Editing a nanobody against an SCP2 domain-containing protein

The target was an SCP2 domain-containing protein, or possibly one domain of it. Its site was a largely hydrophobic helical surface beside a strand and a short loop.

Target sequence: MSAKELLGQIVGRANGNEAVKKDLTGFNKVFQFKVSDSSPFYVAIENGSVALKDGDAPSPSATITGTDAVLSDMFSGKLDPIKAFMAGQIKVSGDVFSTQKLTGVISKLRA

Starting nanobody: EVQLVESGGGQVETGGSLRLSCQASGSVRTINLIAWFRQRPGKEREFVATIFYIFNKITYGSSVKGRFTISRDNAKSTVYLQMNSLKPEDTAVYYCYAKTADSESWGQGTQVTVSS

Here is the predicted structure of the unmutated complex.
Amino acid sequence: MSAKELLGQIVGRANGNEAVKKDLTGFNKVFQFKVSDSSPFYVAIENGSVALKDGDAPSPSATITGTDAVLSDMFSGKLDPIKAFMAGQIKVSGDVFSTQKLTGVISKLRA
Amino acid sequence: EVQLVESGGGQVETGGSLRLSCQASGSVRTINLIAWFRQRPGKEREFVATIFYIFNKITYGSSVKGRFTISRDNAKSTVYLQMNSLKPEDTAVYYCYAKTADSESWGQGTQVTVSS
């Protein structure tokens, strides 16, 4: 399962979860994913709603870069994130602090 | 760019405690990971503790786990290393380290000396 497909499942669960939607109310951020071996996509969070979109966002809050396999492992909880980061397999540019809300949702709702 | 300044080092007797501080300045919101390393006399620099900001994950080196605690105060852009139950083998220069997507930074270090 691709990183985009896996994240799409998580996004669908987030939009169906009232506690998560409430937690995301007032949090308005856009997270770009640059997939070095596949097409880019981004997640937009706006007023408790989460959207997964193809391509490049016009002004992302942060950009997460990695291969499809590494991002898939990250979203499924199979990745040691510190080891992957120190090896250069994942990097995050922009407002890194804002990504904690997104990664919290991913961790809560992954299968 | 990120700049790091350590403080809180000094001399303490075996069994004592010290608290180190690492204050970050510059583009601090871009930090992916912040860590403490140390260099004992005649040894290579070794990992002590880290916070990976993206997942809020903390990891310790095996020789300090249970005795040292890393923590942060984001409002002050400061990371702390609480060192308890200190041993002479903890004598080292302690370095703060930060890694962003495109760069890494080291502090100048702070000396910790644990006497018998």

Numbering runs sequentially along each chain, without an antibody scheme. All structures and binding effects here were computed rather than measured, so they may be mistaken. Each design was made from, and compared with, the best one so far, which I call the reference.

The first design was Ile31Thr + Asn56Asp. In the binder's CDR1, Ile31 grazed target Val96 and Phe97, while Asn56 in CDR2 grazed target Gln100. Predicted affinity came out about level, so the start remained the reference. Both new residues stayed peripheral, which probably explains why the added polarity and charge mattered little.

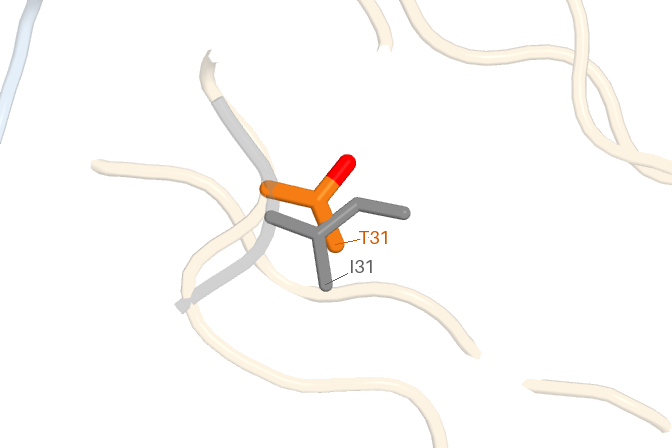
Ile31Thr, with the old side chain gray and the new one orange; target residues, blue in other close-ups, are too distant to appear. These views use one predicted model apiece and draw its polar contacts as dashes; a bond that most other predictions lack is treated as absent in the text.

Next came Leu33Met + Phe55Tyr. Leu33 in CDR1 rested on target Phe85, and Phe55 in CDR2 sat against target Met74, Pro81 and Thr103. With these edits, the modelled binder appeared to bind less tightly, and neither was kept. Both replacements had the same partners as before, so the contacts did not explain the loss.

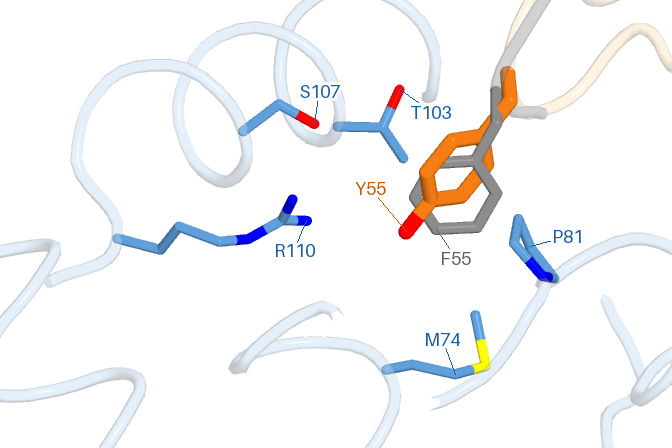
Phe55Tyr with target Met74, Pro81, Thr103, Ser107 and Arg110.

In Thr30Leu + Phe52Tyr, the old CDR1 threonine skimmed target Gly94 and Val96, and the CDR2 phenylalanine covered target Pro81, Ile82 and Phe85. The calculation suggested poorer binding, and the reference stood. Leu30 settled against Gly94, but Tyr52 traded Pro81 and Phe85 for target Met86. Binder Arg29 also lost its backbone hydrogen bond to target Val96 and its contact with Phe97. A hydroxyl may suit the nonpolar patch poorly, though Leu30 could also have disturbed CDR1.

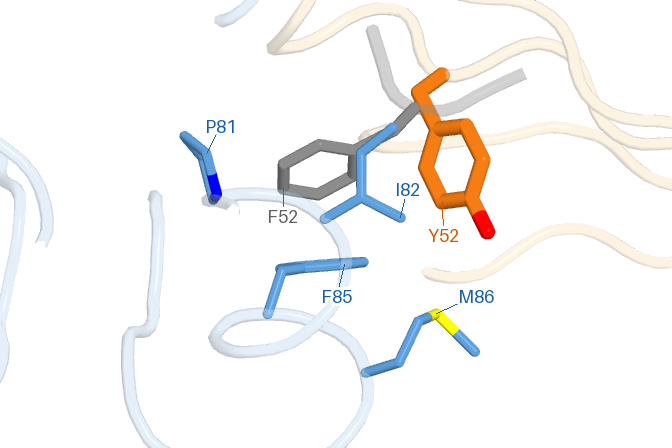
Phe52Tyr with target Pro81, Ile82, Phe85 and Met86.

Asn32Ile + Lys99Pro changed two neighbors of target Phe85. Asn32 in CDR1 also hydrogen-bonded to the backbone of target Val92, and Lys99 in CDR3 also touched target Met86. This binder was expected to bind far less tightly and was dropped. It could not be placed reliably on the target. Isoleucine cannot make that side-chain hydrogen bond and proline restricts the backbone, so either might have been responsible.

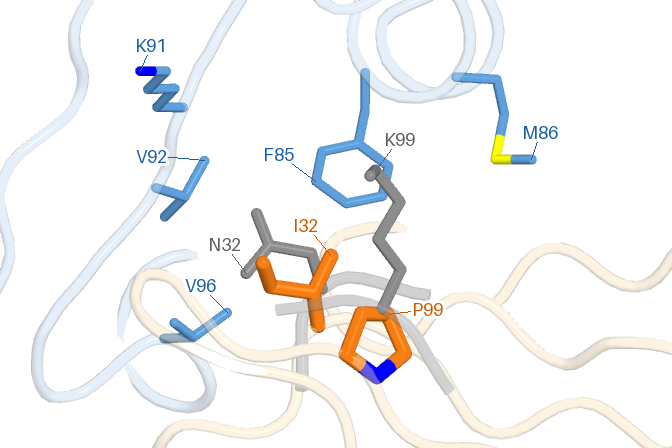
Asn32Ile + Lys99Pro with target Phe85, Met86, Lys91, Val92 and Val96.

Tyr97Leu + Asp102Asn altered CDR3, where Tyr97 brushed target Met86 and Asp102 brushed target Lys91. The binder was predicted to track the reference closely, and the edits were not retained. Leu97 had no steady partner, while Asn102 hydrogen-bonded to Lys91. Such a bond may be worth little where it competes with water.

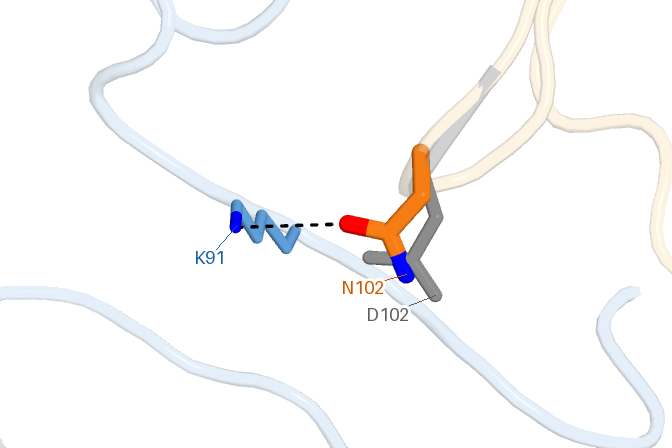
Asp102Asn with target Lys91.

Arg29Lys + Leu33Thr lay in CDR1. Arg29 made a salt bridge to target Asp95, a backbone hydrogen bond to Val96 and a contact with Phe97, while Leu33 leaned on target Phe85. The variant showed a large loss of predicted affinity and was discarded. Lys29 kept the backbone bond and touched Asp95 without the salt bridge, and Thr33 hardly reached Phe85. Contacts from binder Tyr53, Ile54 and Lys99 also went missing. Losing arginine's broad charged group and leucine's nonpolar bulk probably loosened the wider fit.

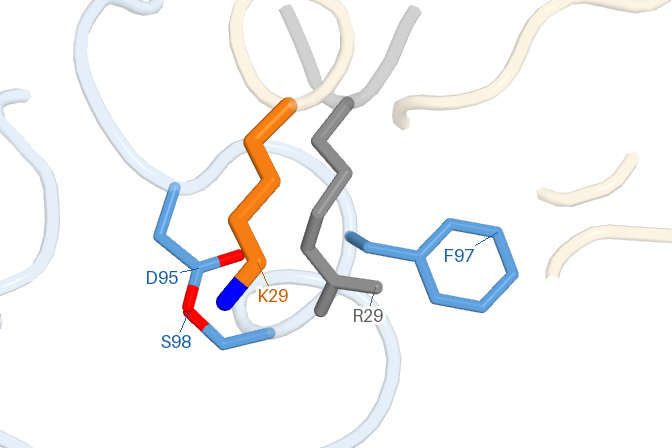
Arg29Lys with target Asp95, Phe97 and Ser98.

For Tyr53Arg + Thr100Ile, the CDR2 tyrosine lay against target Phe97, its backbone hydrogen-bonded to target Gln100, and the CDR3 threonine just reached target Phe85. In the model, this binder appeared to bind much less tightly, so the reference stayed. No trustworthy arrangement of the complex emerged. A charge beside the Phe97 ring and its nonpolar surroundings was a plausible cause, but the arginine was never tested alone.

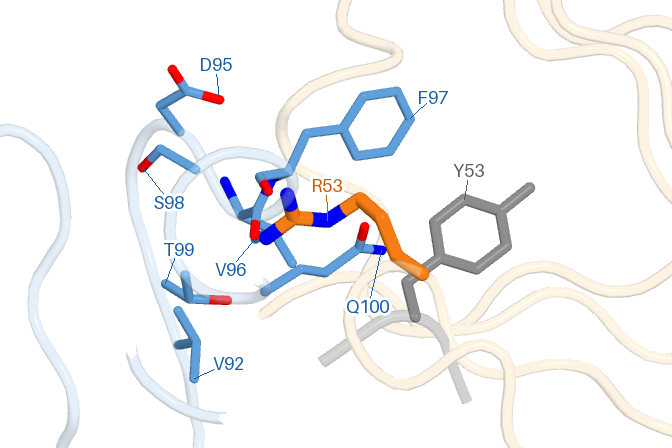
Tyr53Arg laid onto the reference's pose, with target residues including Val96, Phe97 and Gln100.

Thr100His + Asp102Leu replaced CDR3 residues in glancing contact with target Phe85 and Lys91, respectively. The prediction pointed to poorer binding, and the pair was set aside. His100 made no consistent contact, and Leu102 lay against Lys91. Removing a negative charge seemed an incomplete explanation, since the design with Asn102 had held level. Exposing a greasy leucine, or accommodating the histidine, may have cost more.

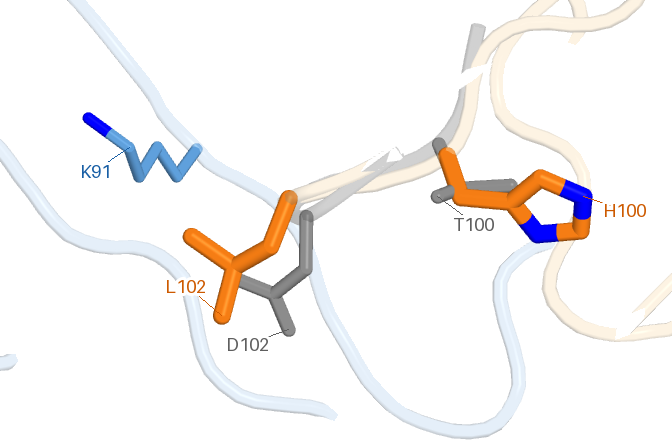
Thr100His + Asp102Leu with target Lys91.

Tyr53Val + Phe55Tyr changed two CDR2 rings, the first on target Phe97 and the second among target Met74, Pro81 and Thr103. The binder was expected to bind more tightly and became the reference, carrying both edits forward. Val53 touched target Val96 as well as Phe97 and kept the backbone bond to Gln100. Tyr55 retained its partners, while binder Lys57 lost contact with target Ile82. A compact branched residue probably fitted position 53 better. Phe55Tyr had already appeared in a losing design, which pointed toward the valine without proving it.

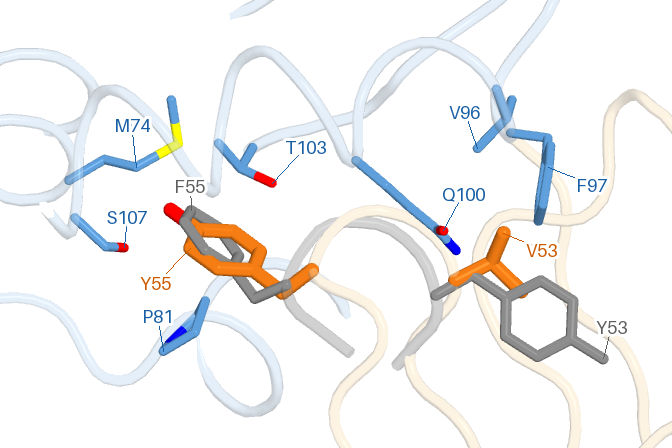
Tyr53Val + Phe55Tyr with target residues including Met74, Pro81, Val96, Phe97 and Thr103.

Ile31Tyr + Phe52Tyr followed, with Ile31 at the fringe of target Val96 and Phe52 over target Pro81, Ile82 and Phe85. This binder was predicted to fall far short of the reference and was not kept. Tyr31 remained marginal, and Tyr52 again shifted to Ile82 and Met86. Among other rearrangements, binder Arg29 approached the like-charged target Lys29, and binder Tyr55 left target Met74. Seeing the same shift twice strengthened the suspicion that tyrosine fitted position 52 badly.

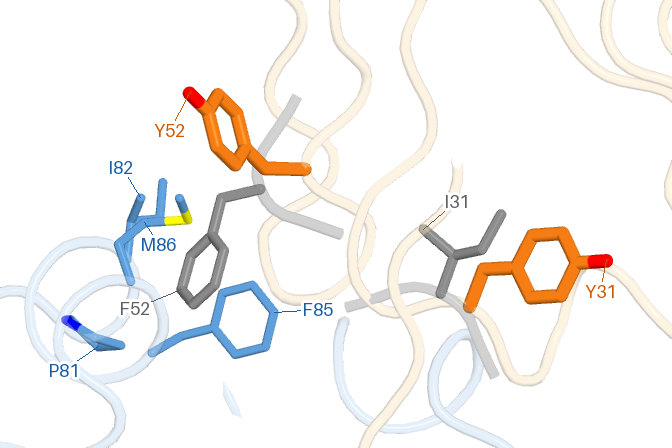
Ile31Tyr + Phe52Tyr with target Pro81, Ile82, Phe85 and Met86.

Thr50Ile + Phe52Leu involved the same patch, where Thr50 in CDR2 only grazed target Ile82 and Phe52 met Pro81, Ile82 and Phe85. The variant gained predicted affinity and became the reference. Ile50 pressed against Ile82, and Leu52 kept the ring's partners. Binder Leu33 reached target Met86, and binder Ile54 exchanged target Val92 for Phe85 and Thr99, although binder Asn56 and Lys99 gave up some packing. Aliphatic side chains at 50 and 52 may together have let the loops seat more snugly.

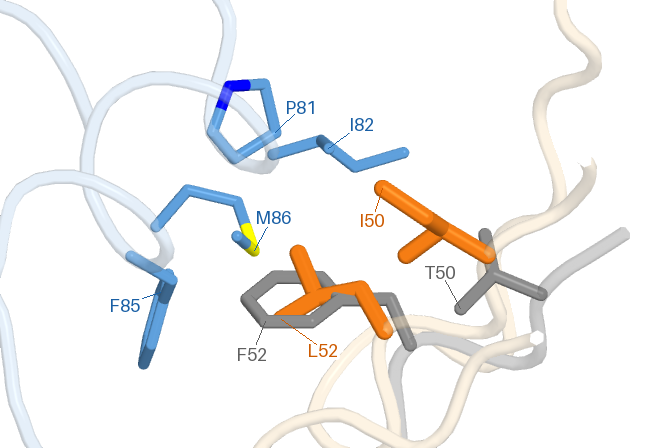
Thr50Ile + Phe52Leu with target Pro81, Ile82, Phe85 and Met86.

In Asn56Leu + Tyr97Phe, the asparagine lightly touched target Gln100, and the tyrosine by now rested on target Met86. The modelled binder appeared to bind about as tightly, leaving the reference unchanged. Leu56 made fuller contact with Gln100, and the new phenylalanine stayed on Met86. The tyrosine hydroxyl seemed dispensable, and leucine probably gained little against a polar glutamine.

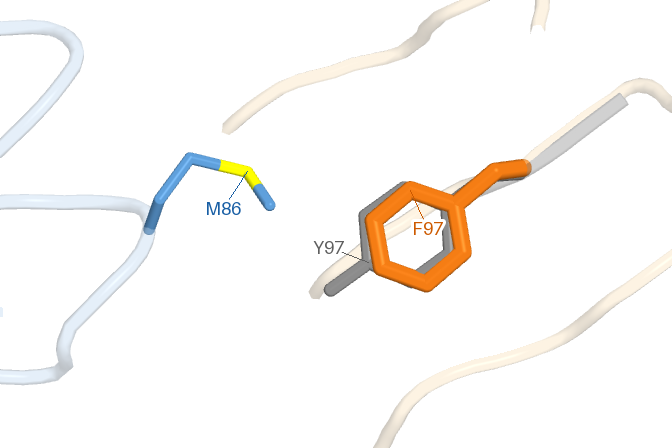
Tyr97Phe with target Met86.

Ile31Tyr + Tyr97Asp replaced the isoleucine skirting target Val96 and the ring on target Met86. The calculation suggested weaker binding, and neither edit was adopted. Tyr31 was again peripheral and Asp97 had no lasting contact, although binder Arg29 and Lys99 gained hydrogen bonds to the target backbone. Trading a ring for a charge beside methionine may have hurt, but Tyr31, present in both this loss and an earlier one, could not be cleared.

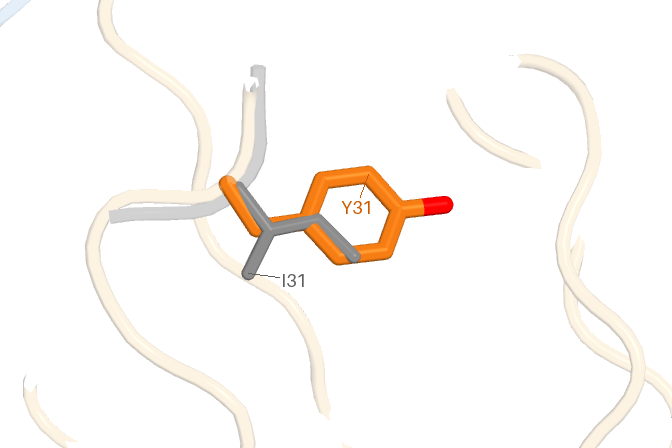
Ile31Tyr, with no target residue near enough to draw.

Ile50Val + Tyr55Phe shortened the residue on target Ile82 and removed the hydroxyl from the ring against target Met74, Pro81 and Thr103. The binder was expected to bind more tightly, and both edits entered the reference. Val50 and Phe55 kept the same partners, so the contacts offered no explanation. Less crowding, or less polarity at a mostly nonpolar patch, might have helped.

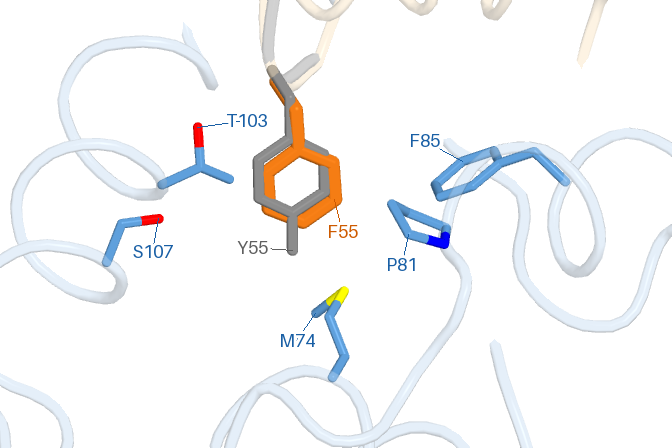
Tyr55Phe with target Met74, Pro81, Phe85, Thr103 and Ser107.

Leu52Thr + Thr59Ser came next in CDR2. Leu52 spanned target Pro81, Ile82 and Phe85, while Thr59 skimmed Ile82. The binder was predicted to underperform the reference, which stayed in place. Thr52 no longer reached Pro81, although Ser59 closed on Ile82 and binder Phe55 gained target Phe85. Threonine was probably too short and polar to replace leucine there.

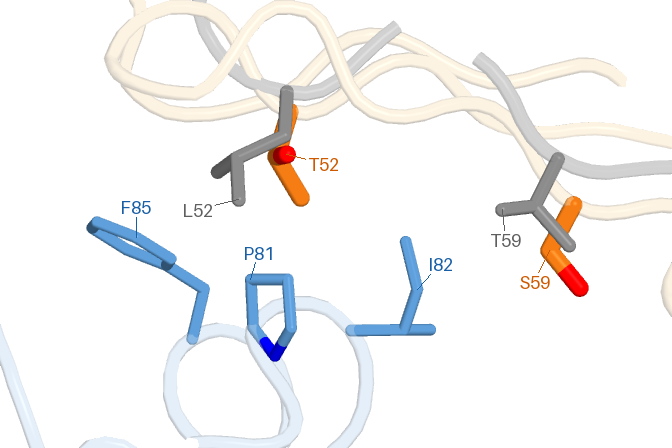
Leu52Thr + Thr59Ser with target Pro81, Ile82 and Phe85.

In Leu33Met + Ile54Tyr, the leucine touched target Phe85 and Met86. The CDR2 isoleucine sat among target Phe85, Thr99 and Thr103, with its backbone hydrogen-bonded to Thr103. Predicted affinity fell sharply, and the design was rejected. Its position on the target was too uncertain to read contacts from. Tyrosine may have been too bulky at 54, though Leu33Met had also featured in an earlier loss.

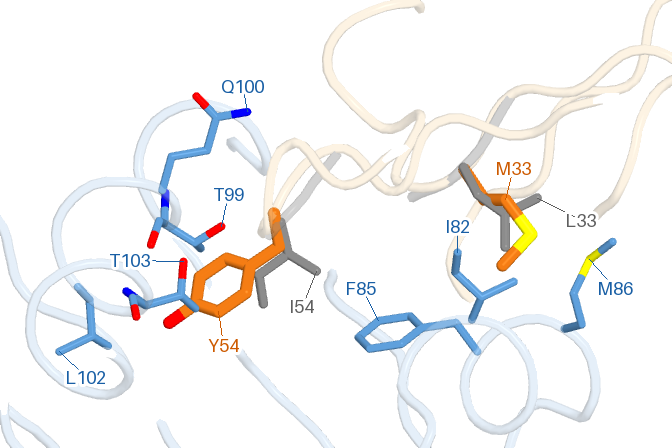
Leu33Met + Ile54Tyr laid onto the reference's pose, with target residues including Phe85, Met86, Thr99 and Thr103.

Ile54Leu + Lys99Pro changed that same isoleucine, against target Phe85, Thr99 and Thr103, and the lysine lying across target Phe85 and Met86. In the prediction, the binder appeared to bind far less tightly, and the reference held. Again there was no dependable placement. Both designs with Pro99 behaved this way, suggesting a distorted CDR3, but position 54 might also need isoleucine's particular shape.

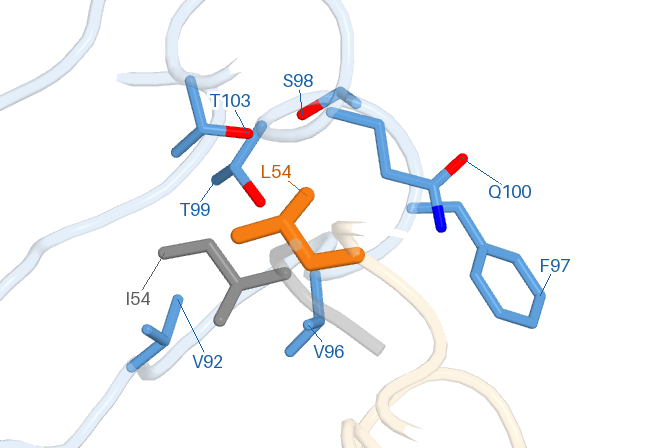
Ile54Leu laid onto the reference's pose, with target residues including Val92, Val96, Thr99 and Thr103.

The best design overall was the one produced by Ile50Val + Tyr55Phe. With position 55 restored, it differed from the start by Thr50Val + Phe52Leu + Tyr53Val, all in CDR2. Its predicted binding was far better than the start's, and its interface was modelled with confidence.

Final nanobody: EVQLVESGGGQVETGGSLRLSCQASGSVRTINLIAWFRQRPGKEREFVAVILVIFNKITYGSSVKGRFTISRDNAKSTVYLQMNSLKPEDTAVYYCYAKTADSESWGQGTQVTVSS

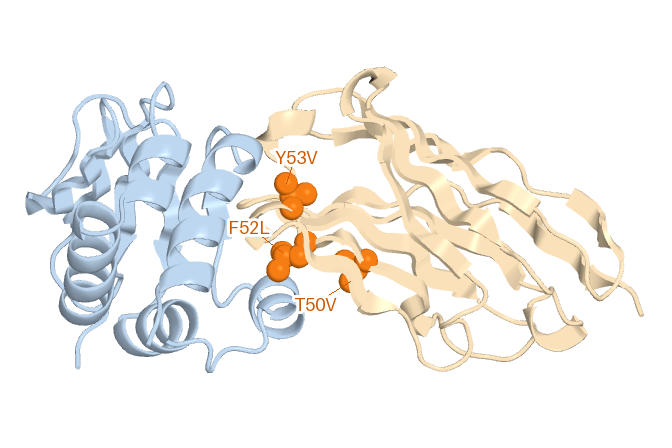
The whole final complex, with the target pale blue, the binder pale orange and side chains that differ from the start as orange spheres.

For this target, the predictions favored a hydrophobic CDR2 built mostly from compact side chains. Binder Val50 met target Ile82, Leu52 covered target Pro81, Ile82 and Phe85, and Val53 met target Val96 and Phe97. Binder Ile54 sat among target Phe85, Thr99 and Thr103, and Phe55 supplied a ring against target Met74, Pro81 and Thr103. Around that core, they favored keeping binder Arg29 for its salt bridge to target Asp95, Asn32 for its bond to the target Val92 backbone, Leu33 and Lys99 over target Phe85 and Met86, and an aromatic residue at binder position 97 beside that methionine. New contacts from binder positions 56 and 102 brought no evident predicted gain.

The predictions argued against binders with tyrosine or threonine at 52, arginine at 53, proline at 99 or tyrosine at 31, and against the replacements tried at 29, 32, 33 and 54. Because the edits always came in pairs, each of these single-position preferences remains an inference.